Target: a glutaredoxin family protein from an Acidobacteriota bacterium, which may be one domain of a longer sequence: MDKVKVYGADWCGDTKRTLKYLDNLGVAYDYINVEQDEQASEWVKQQNDGKERKPTVKVGEHVLSVPSDQELESALRAEGALKA

Starting binder, a nanobody numbered sequentially from its first residue: QVQLVESGGGSVQAGGSLRLSCAASGNTFSILWMGWFRQAPGKEREGVAALNTITGTTYYADSVKGRFTVSLDNAKNTVYLQMNSLKPEDTALYYCAASRRGGYGLLDSPGMYNYWGQGTQVTVSA

Predicted complex (target, then binder):
């Protein structure tokens, strides 16, 4: 249930696109709003050369920065979070 | 912790309308989905409607499509359920629920919801 985490912001269009994509696929995920979670914001910056890129998506051990839907799908399949 | 308080339940004749409210308080910053469930005596709890508080996406049970509308007032952390054209079959205890998680099955999977209200009764007489 915690294989997929989306770090983003409520106003961010790419965050919304990614949330809609995951909801449509039926993939369970946690959403973390980095504007209301300083530790999460710092973690995201550490993954992205000091930049708070939104969304940053963790799929198991994979960390994806502002992924396309296709990039996200590939990571989900690699982690077994998506049926064939 | 999140606390959910429902209001707006009551008795109405078939064909009538009611509007339920669910106010969320406490640590609400990571609530992603809010939903309505209902349970009639002797029946299993069933999902009615759900709304993604970030994207605005809504889901409805087939039995209520076209009659019920879920909406969100972001400023008040309050979700509403507008229930029109009510039928005796809509009689139930209505629960508000909230989830920090997204994914498929939000109406079919009450276990995906982290927080629950105590419920508000809706009674629809013939």
């Amino acid at each position: 249930m915690d294989k997929v985490k989306v770090y983003g912001a409520d106003w961010c269009g790419d965050t919304k696109r990614t949330l809609k994509y995951l909801d449509n696929l039926g993939v369970a995920y946690d959403y973390i709003n980095v504007e209301q979670d300083e530790q999460a914001s710092e973690w995201v910056k550490q993954q992205n050369d000091g930049k708070e890129r939104k969304p940053t998506v963790k799929v198991g051990e994979h960390v994806l920065s502002v992924p396309s839907d296709q990039e996200l799908e590939s990571a989900l399949r690699a982690e077994g979070a998506l049926k064939a | 912790q999140v606390q959910l308080v429902e209001s707006g339940g009551g008795s109405v004749q078939a064909g009538g309308s009611l509007r339920l409210s669910c106010a969320a308080s406490g640590n609400t910053f990571s609530i992603l989905w809010m939903g309505w469930f209902r349970q009639a005596p002797g029946k299993e709890r069933e999902g009615v409607a759900a709304l993604n508080t970030i994207t605005g996406t809504t889901y409805y049970a087939d039995s209520v499509k076209g009659r019920f509308t879920v909406s969100l007032d972001n400023a008040k952390n309050t979700v509403y359920l507008q229930m029109n054209s009510l039928k005796p079959e809509d009689t139930a205890l209505y629960y508000c629920a909230a989830s920090r998680r997204g994914g498929y099955g939000l109406l079919d999977s009450p276990g995906m919801y982290n927080y629950w209200g105590q419920g508000t009764q809706v009674t629809v007489s013939a």

All structures and binding effects described here are computed predictions; none was measured in a laboratory.

## Arg100→Lys

The Arg100→Lys variant was predicted to bind the target about as well as the starting design. Residue 100 sits in the binder's third loop, CDR3. Arg100 made only slight contact with the target's Tyr29, Asp30 and Tyr31, and Lys100 kept just a slight contact with Tyr31. Elsewhere, the binder's Tyr104 came to rest against the target's Ala28.

The swap preserved the positive charge at a position that contributed little either way, which probably explains the small effect. The starting design remained the best so far.

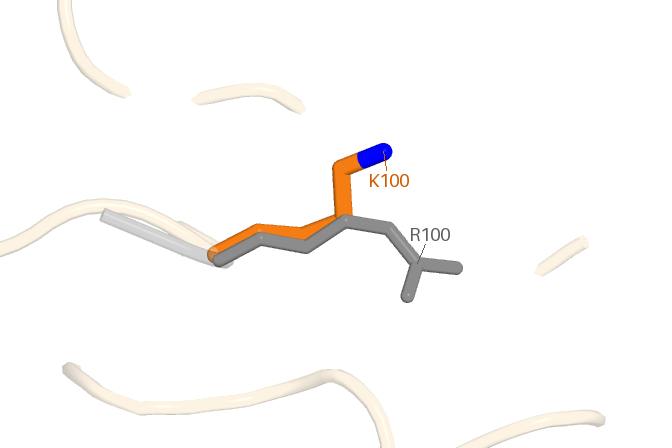
Close-up of Arg100→Lys, with the old side chain in gray and the new one in orange; target residues are blue in these views, but none is close enough to be drawn here. The close-ups each come from a single predicted structure, whose polar contacts are dashed; only those that persist from model to model count as bonds in the text.

## Phe29→Gln/Trp33→Tyr

Quick pass on Phe29→Gln/Trp33→Tyr: this pair of CDR1 swaps seemed to help binding, by prediction. Phe29 had rested its greasy ring on the target's Gln36, a polar residue; Gln29 formed a hydrogen bond with it instead. Trp33 had packed against the target's Asp23. Tyr33 still packed there and added a hydrogen bond to the same residue.

There were costs as well. The backbone of the binder's Gly103 lost its hydrogen bond to Asp23, and Arg101 now lay near the target's Lys3, another positive charge. A plausible reading is that polar groups suited these polar target residues better, though the pair cannot show how much each swap contributed. Both were carried forward in the new best design.

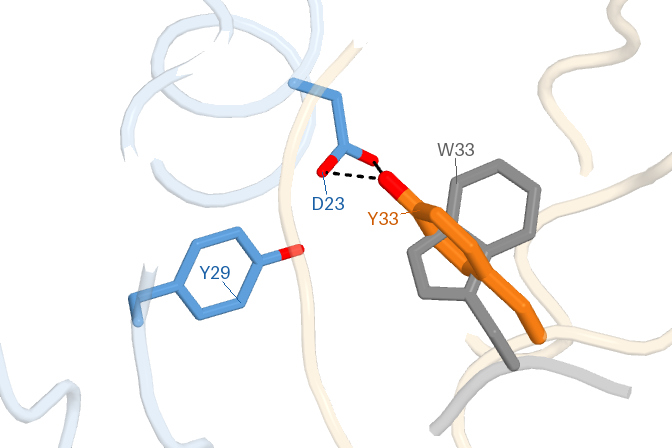
Close-up of Trp33→Tyr, with the target's Asp23 and Tyr29.

## Leu32→Tyr/Tyr104→Asn

Relative to the running best, Leu32→Tyr/Tyr104→Asn made the binder a poorer predicted binder of the target. In CDR1, Leu32 had packed on the target's Tyr29. Tyr32 instead packed on Asp10 and Tyr31 and formed a hydrogen bond with the target's Asn33. In CDR3, Tyr104 had packed on Gly26, while the side chain of Asn104 formed hydrogen bonds to the backbone of Val27 and Tyr29 and also packed on Tyr29.

These new contacts came with a shift of the whole binder on the target. Tyr33 no longer packed on Asp23, Ile54 let go of Tyr31, and Thr55 let go of Lys16. The losses may have outweighed the new hydrogen bonds, but the two swaps cannot be separated. Neither was kept.

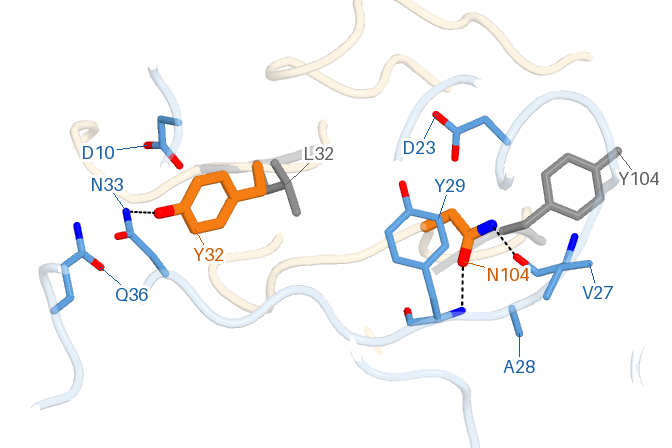
Close-up of Leu32→Tyr/Tyr104→Asn, the old binder laid onto the new pose, with target residues including Asp10, Asn33, Val27 and Tyr29.

## Gly102→Glu

The Gly102→Glu variant of the binder was predicted to engage the target far less strongly than the running best did. Gly102, in CDR3, had paired with the target's Tyr29 through a hydrogen bond between the two backbones. With Glu102, the modelling no longer settled on a dependable placement of the binder, so no replacement contact can be described.

Glycine has no side chain, whereas glutamate brings both bulk and negative charge. Either may have been hard to accommodate where the two backbones met. The best design so far kept Gly102.

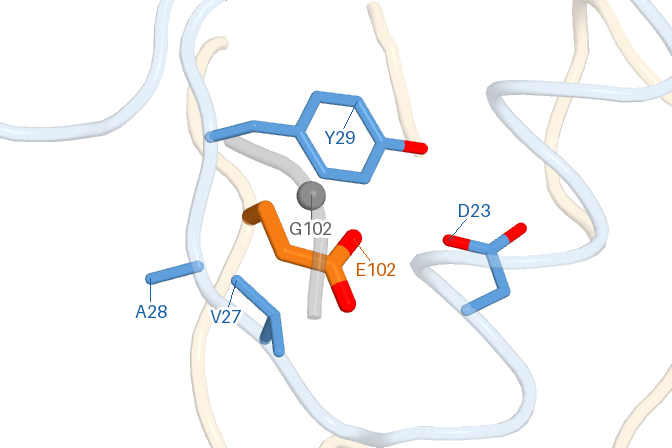
Close-up of Gly102→Glu, with the target's Asp23, Val27, Ala28 and Tyr29.

## Leu32→Phe/Tyr33→Arg/Ile54→Gln/Tyr104→His

The Leu32→Phe/Tyr33→Arg/Ile54→Gln/Tyr104→His variant was predicted to bind the target far worse. Before the change, Leu32 packed on the target's Tyr29, and Tyr33 both packed on Asp23 and hydrogen-bonded to it. Ile54, in CDR2, packed on Asp10, Leu19 and Tyr31, while Tyr104 in CDR3 packed on Gly26.

No reliable arrangement emerged for the changed binder, so the fate of each contact is unknown. One possible contributor was the replacement of greasy Ile54 by polar glutamine beside Leu19 and Tyr31. Still, four swaps arrived together and none can be singled out. All four were dropped.

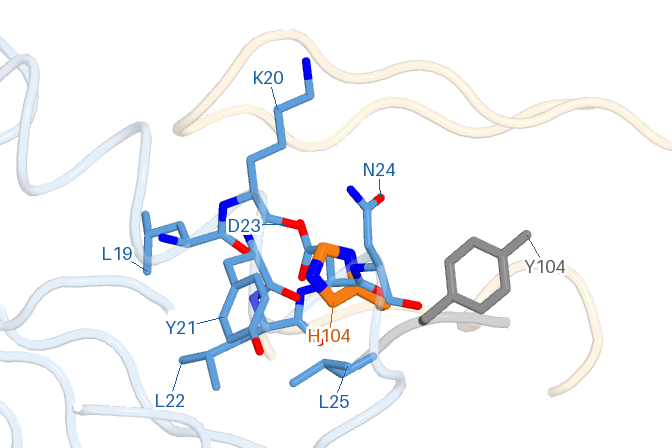
Close-up of Tyr104→His, the variant laid onto the earlier design's pose, with target residues from Leu19 to Leu25.

## Gly103→Tyr

Quick pass on Gly103→Tyr: this CDR3 swap seemed to hurt binding badly, by prediction. Gly103 had lightly touched a run of target residues: Asp23, Gly26, Val27, Ala28 and Tyr29. Tyr103 kept only a slight contact with Ala28.

A large aromatic side chain therefore gave less contact than no side chain at all. The likely reason is size: the glycine sat near several target residues at once, leaving little room for a ring. Gly103 stayed in the best design so far.

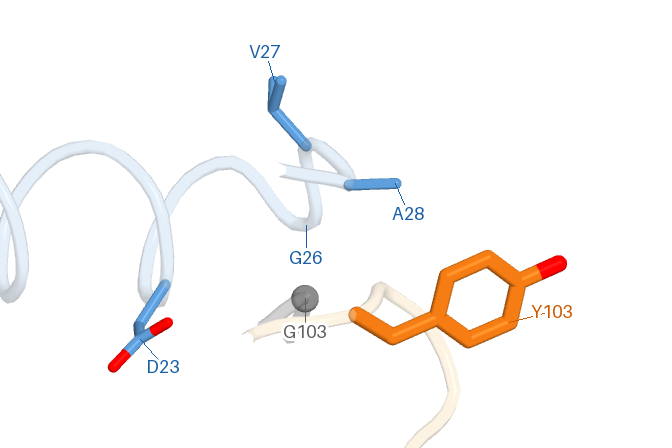
Close-up of Gly103→Tyr, with the target's Asp23, Gly26, Val27 and Ala28.

## Tyr59→Trp

Relative to the running best, Tyr59→Trp made the binder a better predicted binder of the target. Residue 59 is in CDR2. Tyr59 had only brushed the target's Asp23 and Asn24, whereas Trp59 packed firmly on Asp23. The binder's Arg101 also no longer sat close to the like-charged Lys3 of the target.

The larger aromatic surface probably accounted for the firmer packing, and easing the repulsion at Lys3 may have helped too. Because this swap was made alone, the predicted gain belongs to it. Trp59 was carried forward in the new best design.

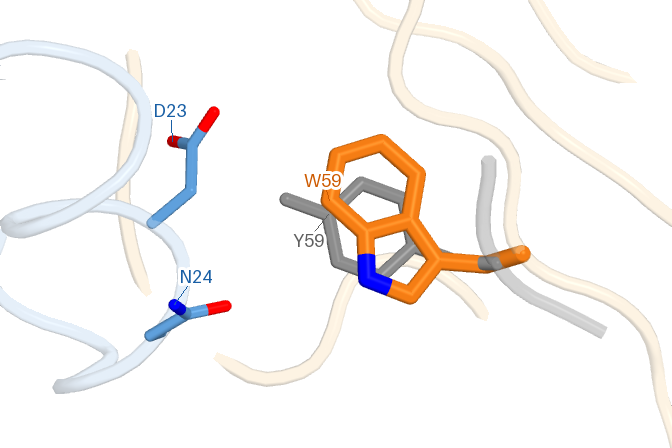
Close-up of Tyr59→Trp, with the target's Asp23 and Asn24.

## Tyr33→Phe

The Tyr33→Phe variant of the binder was predicted to engage the target less strongly than the running best did. The swap removed only the hydroxyl group from this CDR1 side chain. Tyr33 had packed on the target's Asp23 and hydrogen-bonded to it; Phe33 kept the packing but lost the bond.

Other contacts moved in both directions. Gln29 gained a hydrogen bond to Gln36 and Leu32 gained packing on Tyr31, while Ile54 lost its packing on Tyr31. The simplest inference is that the ring alone was not enough beside a charged, polar residue such as Asp23. Tyr33 was retained.

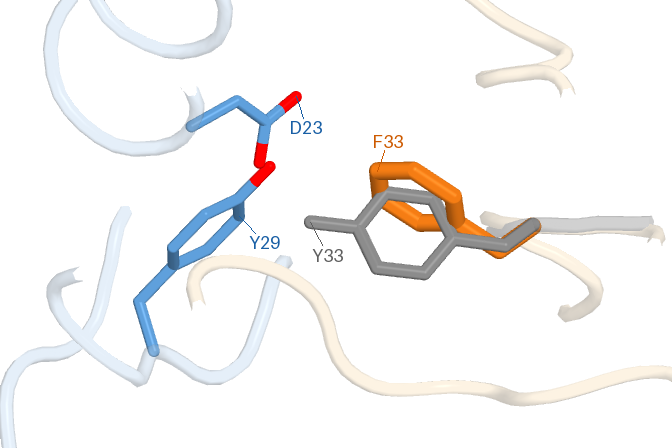
Close-up of Tyr33→Phe, with the target's Asp23 and Tyr29.

## Leu32→Asp/Trp59→His

The Leu32→Asp/Trp59→His variant was predicted to bind the target far worse. Leu32 had packed on the target's Tyr29 from CDR1, and Trp59 had packed on Asp23 from CDR2. With both replaced, the model gave no trustworthy position for the binder.

The pair exchanged a greasy side chain for a negatively charged one, and a large aromatic for a smaller, more polar one. Both changes could plausibly have weakened packing, but the result does not divide the blame. Leu32 and Trp59 stayed in place.

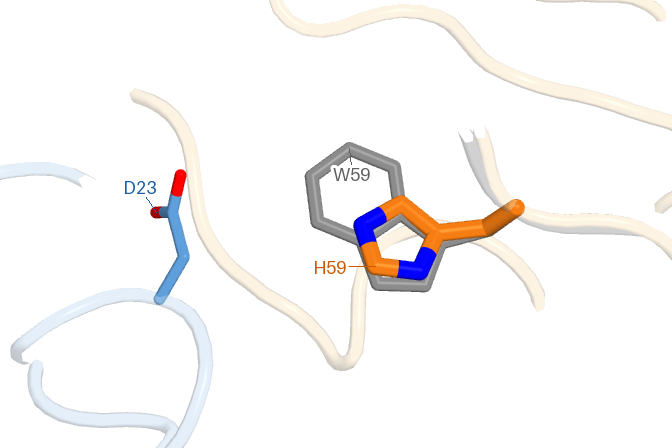
Close-up of Trp59→His, the variant laid onto the earlier design's pose, with the target's Asp23.

## Tyr33→Lys/Thr55→Gln

Quick pass on Tyr33→Lys/Thr55→Gln: the two together seemed to hurt binding severely, by prediction. Tyr33 had supplied both packing and a hydrogen bond at the target's Asp23. Thr55, in CDR2, had packed on Lys16 and Leu19. The changed binder had no dependable modelled placement, leaving its new contacts unknown.

Lysine's positive charge could in principle attract Asp23, but it lacks the aromatic ring of tyrosine. Glutamine is also larger than the threonine it replaced. Which of these mattered more cannot be told from the pair, and neither swap was carried forward.

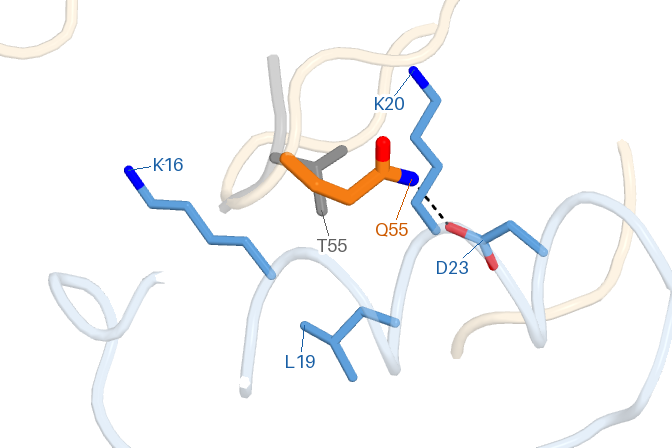
Close-up of Thr55→Gln, with the target's Lys16, Leu19, Lys20 and Asp23.

## Leu32→Glu/Tyr104→Val

Relative to the running best, Leu32→Glu/Tyr104→Val made the binder a far poorer predicted binder of the target. Leu32 had packed on the target's Tyr29. Glu32 still packed there and even formed a hydrogen bond with it, but its negative charge now lay near that of Asp23.

In CDR3, Tyr104 had packed on Ala28 and shared a backbone-to-backbone hydrogen bond with Gly26; Val104 held no lasting contact with the target. The backbone of Gly103 did regain a hydrogen bond to Asp23. Charge repulsion at Asp23 was a likely part of the problem, although the loss at position 104 may also have counted. The best design so far was unchanged.

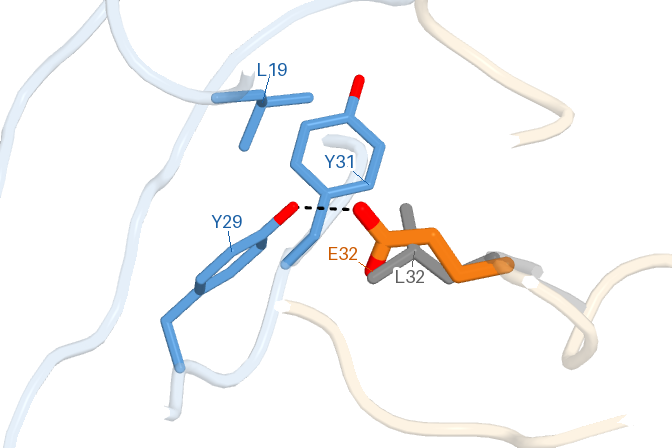
Close-up of Leu32→Glu, with the target's Leu19, Tyr29 and Tyr31.

## Leu32→Val/Arg101→Phe

The Leu32→Val/Arg101→Phe variant of the binder was predicted to engage the target about as strongly as the running best did. Val32 packed on the target's Tyr29, just as Leu32 had. In CDR3, Arg101 had formed a salt bridge with the target's Asp30, while Phe101 merely packed against that residue.

The binder's Asn52 gained a hydrogen bond to Tyr29, and the backbone of Gly103 gained one to Asp23. Tyr104 lost its backbone pairing with Gly26. These gains may have offset the lost salt bridge, and valine's greasy character probably preserved the contact at Tyr29. With no predicted advantage, neither swap was kept.

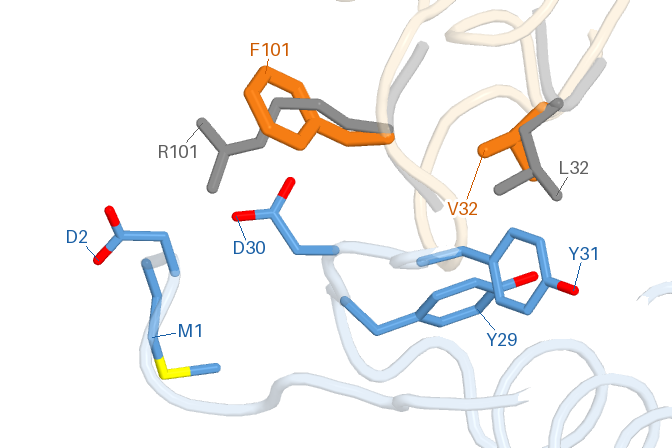
Close-up of Leu32→Val/Arg101→Phe, with target residues including Tyr29, Asp30 and Tyr31.

## Ser99→Ala/Tyr104→Ser/Gly105→Asn/Asp108→Thr

The Ser99→Ala/Tyr104→Ser/Gly105→Asn/Asp108→Thr variant was predicted to bind the target better. All four swaps lay in CDR3, but only residue 104 touched the target. Tyr104 had packed on Ala28 and paired with Gly26 through the backbone; Ser104 simply packed on Gly26. Positions 99, 105 and 108 had no lasting target contact before or after.

Arg101 also returned to the neighborhood of the like-charged Lys3. On contacts alone, the change looked more like a loss than a gain, so the contacts do not explain the prediction. No single swap can take the credit. All four were carried forward in the new best design.

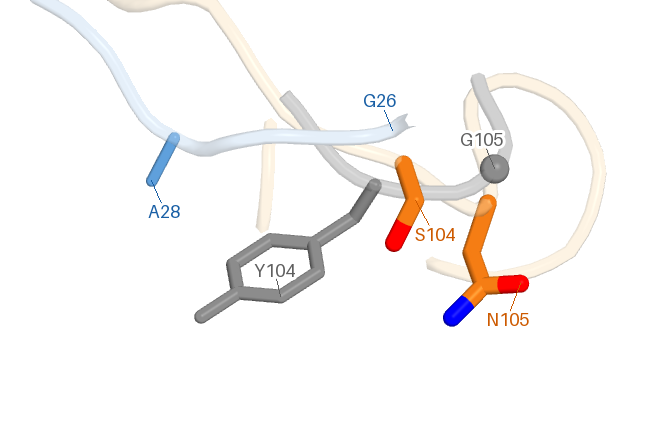
Close-up of Tyr104→Ser/Gly105→Asn, with the target's Gly26 and Ala28.

## Gly103→Trp

Quick pass on Gly103→Trp: this CDR3 swap seemed to hurt binding badly, by prediction. Gly103 had lightly touched the target's Gly26, Val27, Ala28 and Tyr29, and Trp103 grazed only Ala28. The binder's Tyr33 gained a hydrogen bond to Tyr29, but that did not rescue the prediction.

Tryptophan, like tyrosine at this position earlier, gave up most of the glycine's broad, light contact. Side-chain bulk was again the likely difficulty. Gly103 remained.

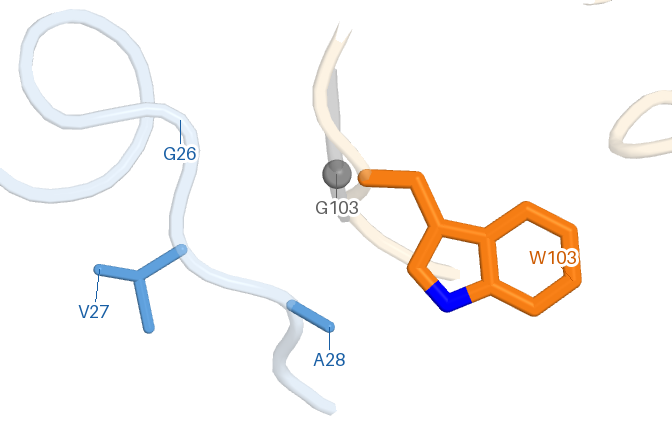
Close-up of Gly103→Trp, with the target's Gly26, Val27 and Ala28.

## Gln29→Asp/Ser104→Phe

Relative to the running best, Gln29→Asp/Ser104→Phe made the binder an equivalent predicted binder of the target. In CDR1, Gln29 had packed on the target's Gln36; Asp29 packed there too and added a hydrogen bond. In CDR3, Ser104 had packed on Gly26, whereas Phe104 found no lasting contact.

Asp29 remained polar, which probably let it suit Gln36. A small gain there may have balanced a small loss at position 104, but the pair cannot confirm this. The best design so far kept Gln29 and Ser104.

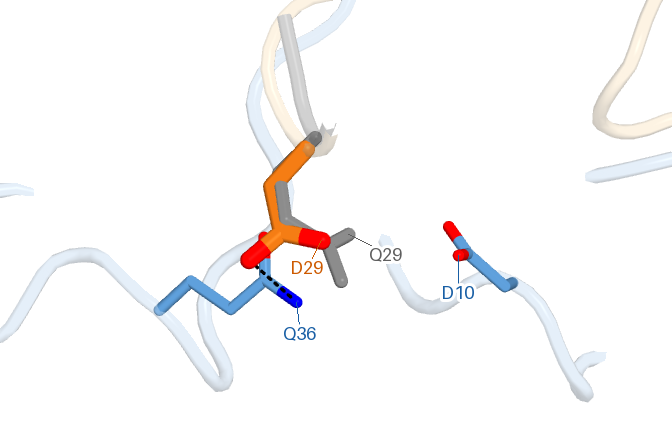
Close-up of Gln29→Asp, with the target's Asp10 and Gln36.

## Trp59→Thr

The Trp59→Thr variant of the binder was predicted to engage the target far less strongly than the running best did. Trp59 had packed on the target's Asp23 from CDR2. Thr59 made no lasting contact with the target at all.

Threonine is much smaller and has no aromatic ring, so it probably could not cover the same surface. As a lone swap, this one ties the large predicted loss to position 59. Trp59 was kept.

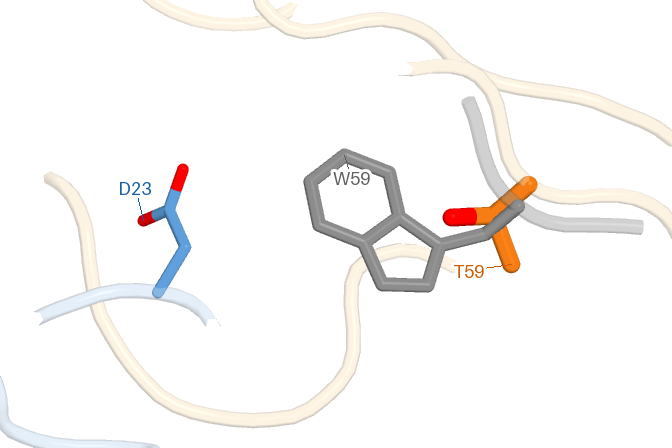
Close-up of Trp59→Thr, with the target's Asp23.

## Tyr33→Arg

The Tyr33→Arg variant was predicted to bind the target worse. Tyr33 had packed on the target's Asp23 and hydrogen-bonded to it. Arg33 replaced both contacts with a salt bridge to the same residue.

Several neighbors gained contacts too: Leu32 packed on Tyr31, Asn52 hydrogen-bonded to Tyr29, and Arg101 formed a salt bridge with Asp2 while moving away from Lys3. Ser104, however, lost its packing on Gly26. Opposite charge at Asp23 evidently did not make up for the loss in this prediction, perhaps because the aromatic packing was gone. Tyr33 stayed.

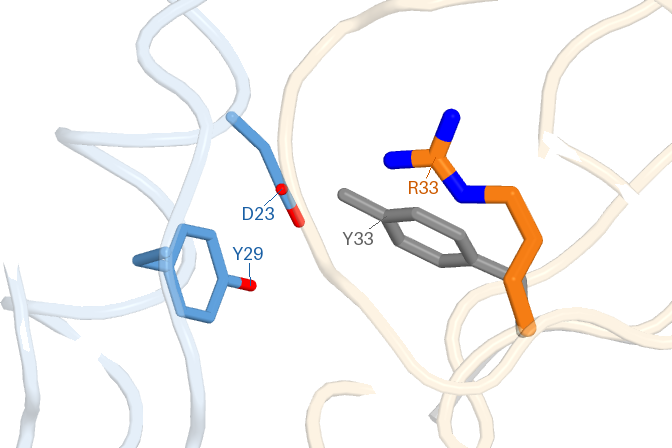
Close-up of Tyr33→Arg, with the target's Asp23 and Tyr29.

## Asn52→Tyr

Quick pass on Asn52→Tyr: this CDR2 swap seemed to hurt binding severely, by prediction. Asn52 had formed a hydrogen bond with the target's Asp23. With Tyr52, no dependable placement of the binder emerged, so its new contacts cannot be described.

Tyrosine can also form hydrogen bonds, so loss of polarity alone is an unlikely explanation. Its much larger side chain was the more probable obstacle. Asn52 was retained.

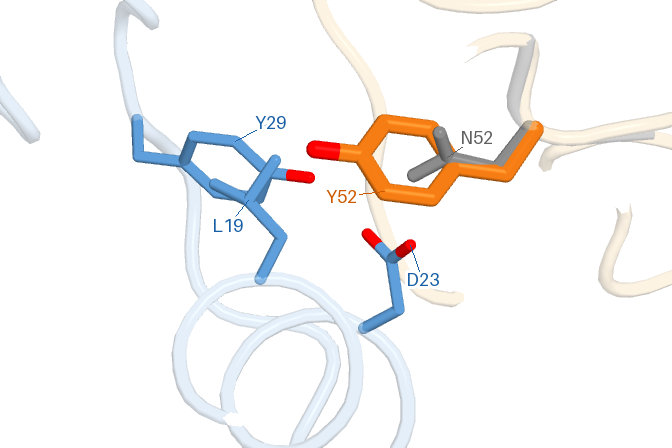
Close-up of Asn52→Tyr, the variant laid onto the earlier design's pose, with the target's Leu19, Asp23 and Tyr29.

## The best design overall

The strongest predicted binder was the design that emerged from the four-swap CDR3 variant. It combined Phe29→Gln, Trp33→Tyr, Tyr59→Trp, Ser99→Ala, Tyr104→Ser, Gly105→Asn and Asp108→Thr, and was predicted to bind far better than the starting design.

Final binder: QVQLVESGGGSVQAGGSLRLSCAASGNTQSILYMGWFRQAPGKEREGVAALNTITGTTWYADSVKGRFTVSLDNAKNTVYLQMNSLKPEDTALYYCAAARRGGSNLLTSPGMYNYWGQGTQVTVSA

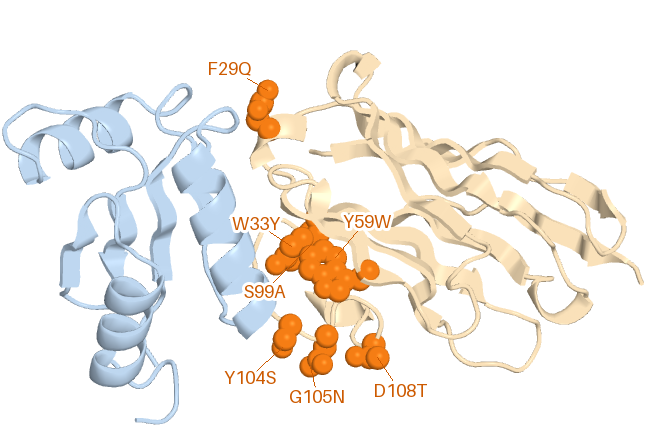
The whole final complex, with the target in pale blue, the binder in pale orange, and the side chains that differ from the start shown as orange spheres.

## What this target wants from a binder

The predictions favored a polar and aromatic grip on the target's Asp23. At binder position 33, tyrosine served best, combining packing with a hydrogen bond; phenylalanine and arginine each did worse when tried alone. Position 59 favored a large aromatic: tryptophan surpassed tyrosine, and threonine was far worse. Position 52 favored asparagine over the much bulkier tyrosine.

Glycine was favored at positions 102 and 103, close to the target's 26–29 stretch. Glutamate at 102 and large aromatics at 103 all brought large predicted losses, so added bulk there is best avoided.

Position 32 appeared to suit a modest greasy side chain against Tyr29. Leucine worked, and valine was tolerated alongside another swap. Tyrosine, phenylalanine and the acidic residues appeared only in poorer combinations, so the case against them is less certain. Isoleucine at 54 and threonine at 55 packed against the region around Leu19, but their replacements were likewise never tested alone.

Near Gln36, position 29 accepted polar glutamine or aspartate. Arginine at 101 could pair with Asp30, yet Lys3 lay close enough to repel it, and phenylalanine was tolerated in combination. Position 100 accepted either arginine or lysine. Position 104 offers no firm rule: serine belonged to a better group, but its own share is unknown. The same doubt covers positions 99, 105 and 108, which never held a lasting contact with the target.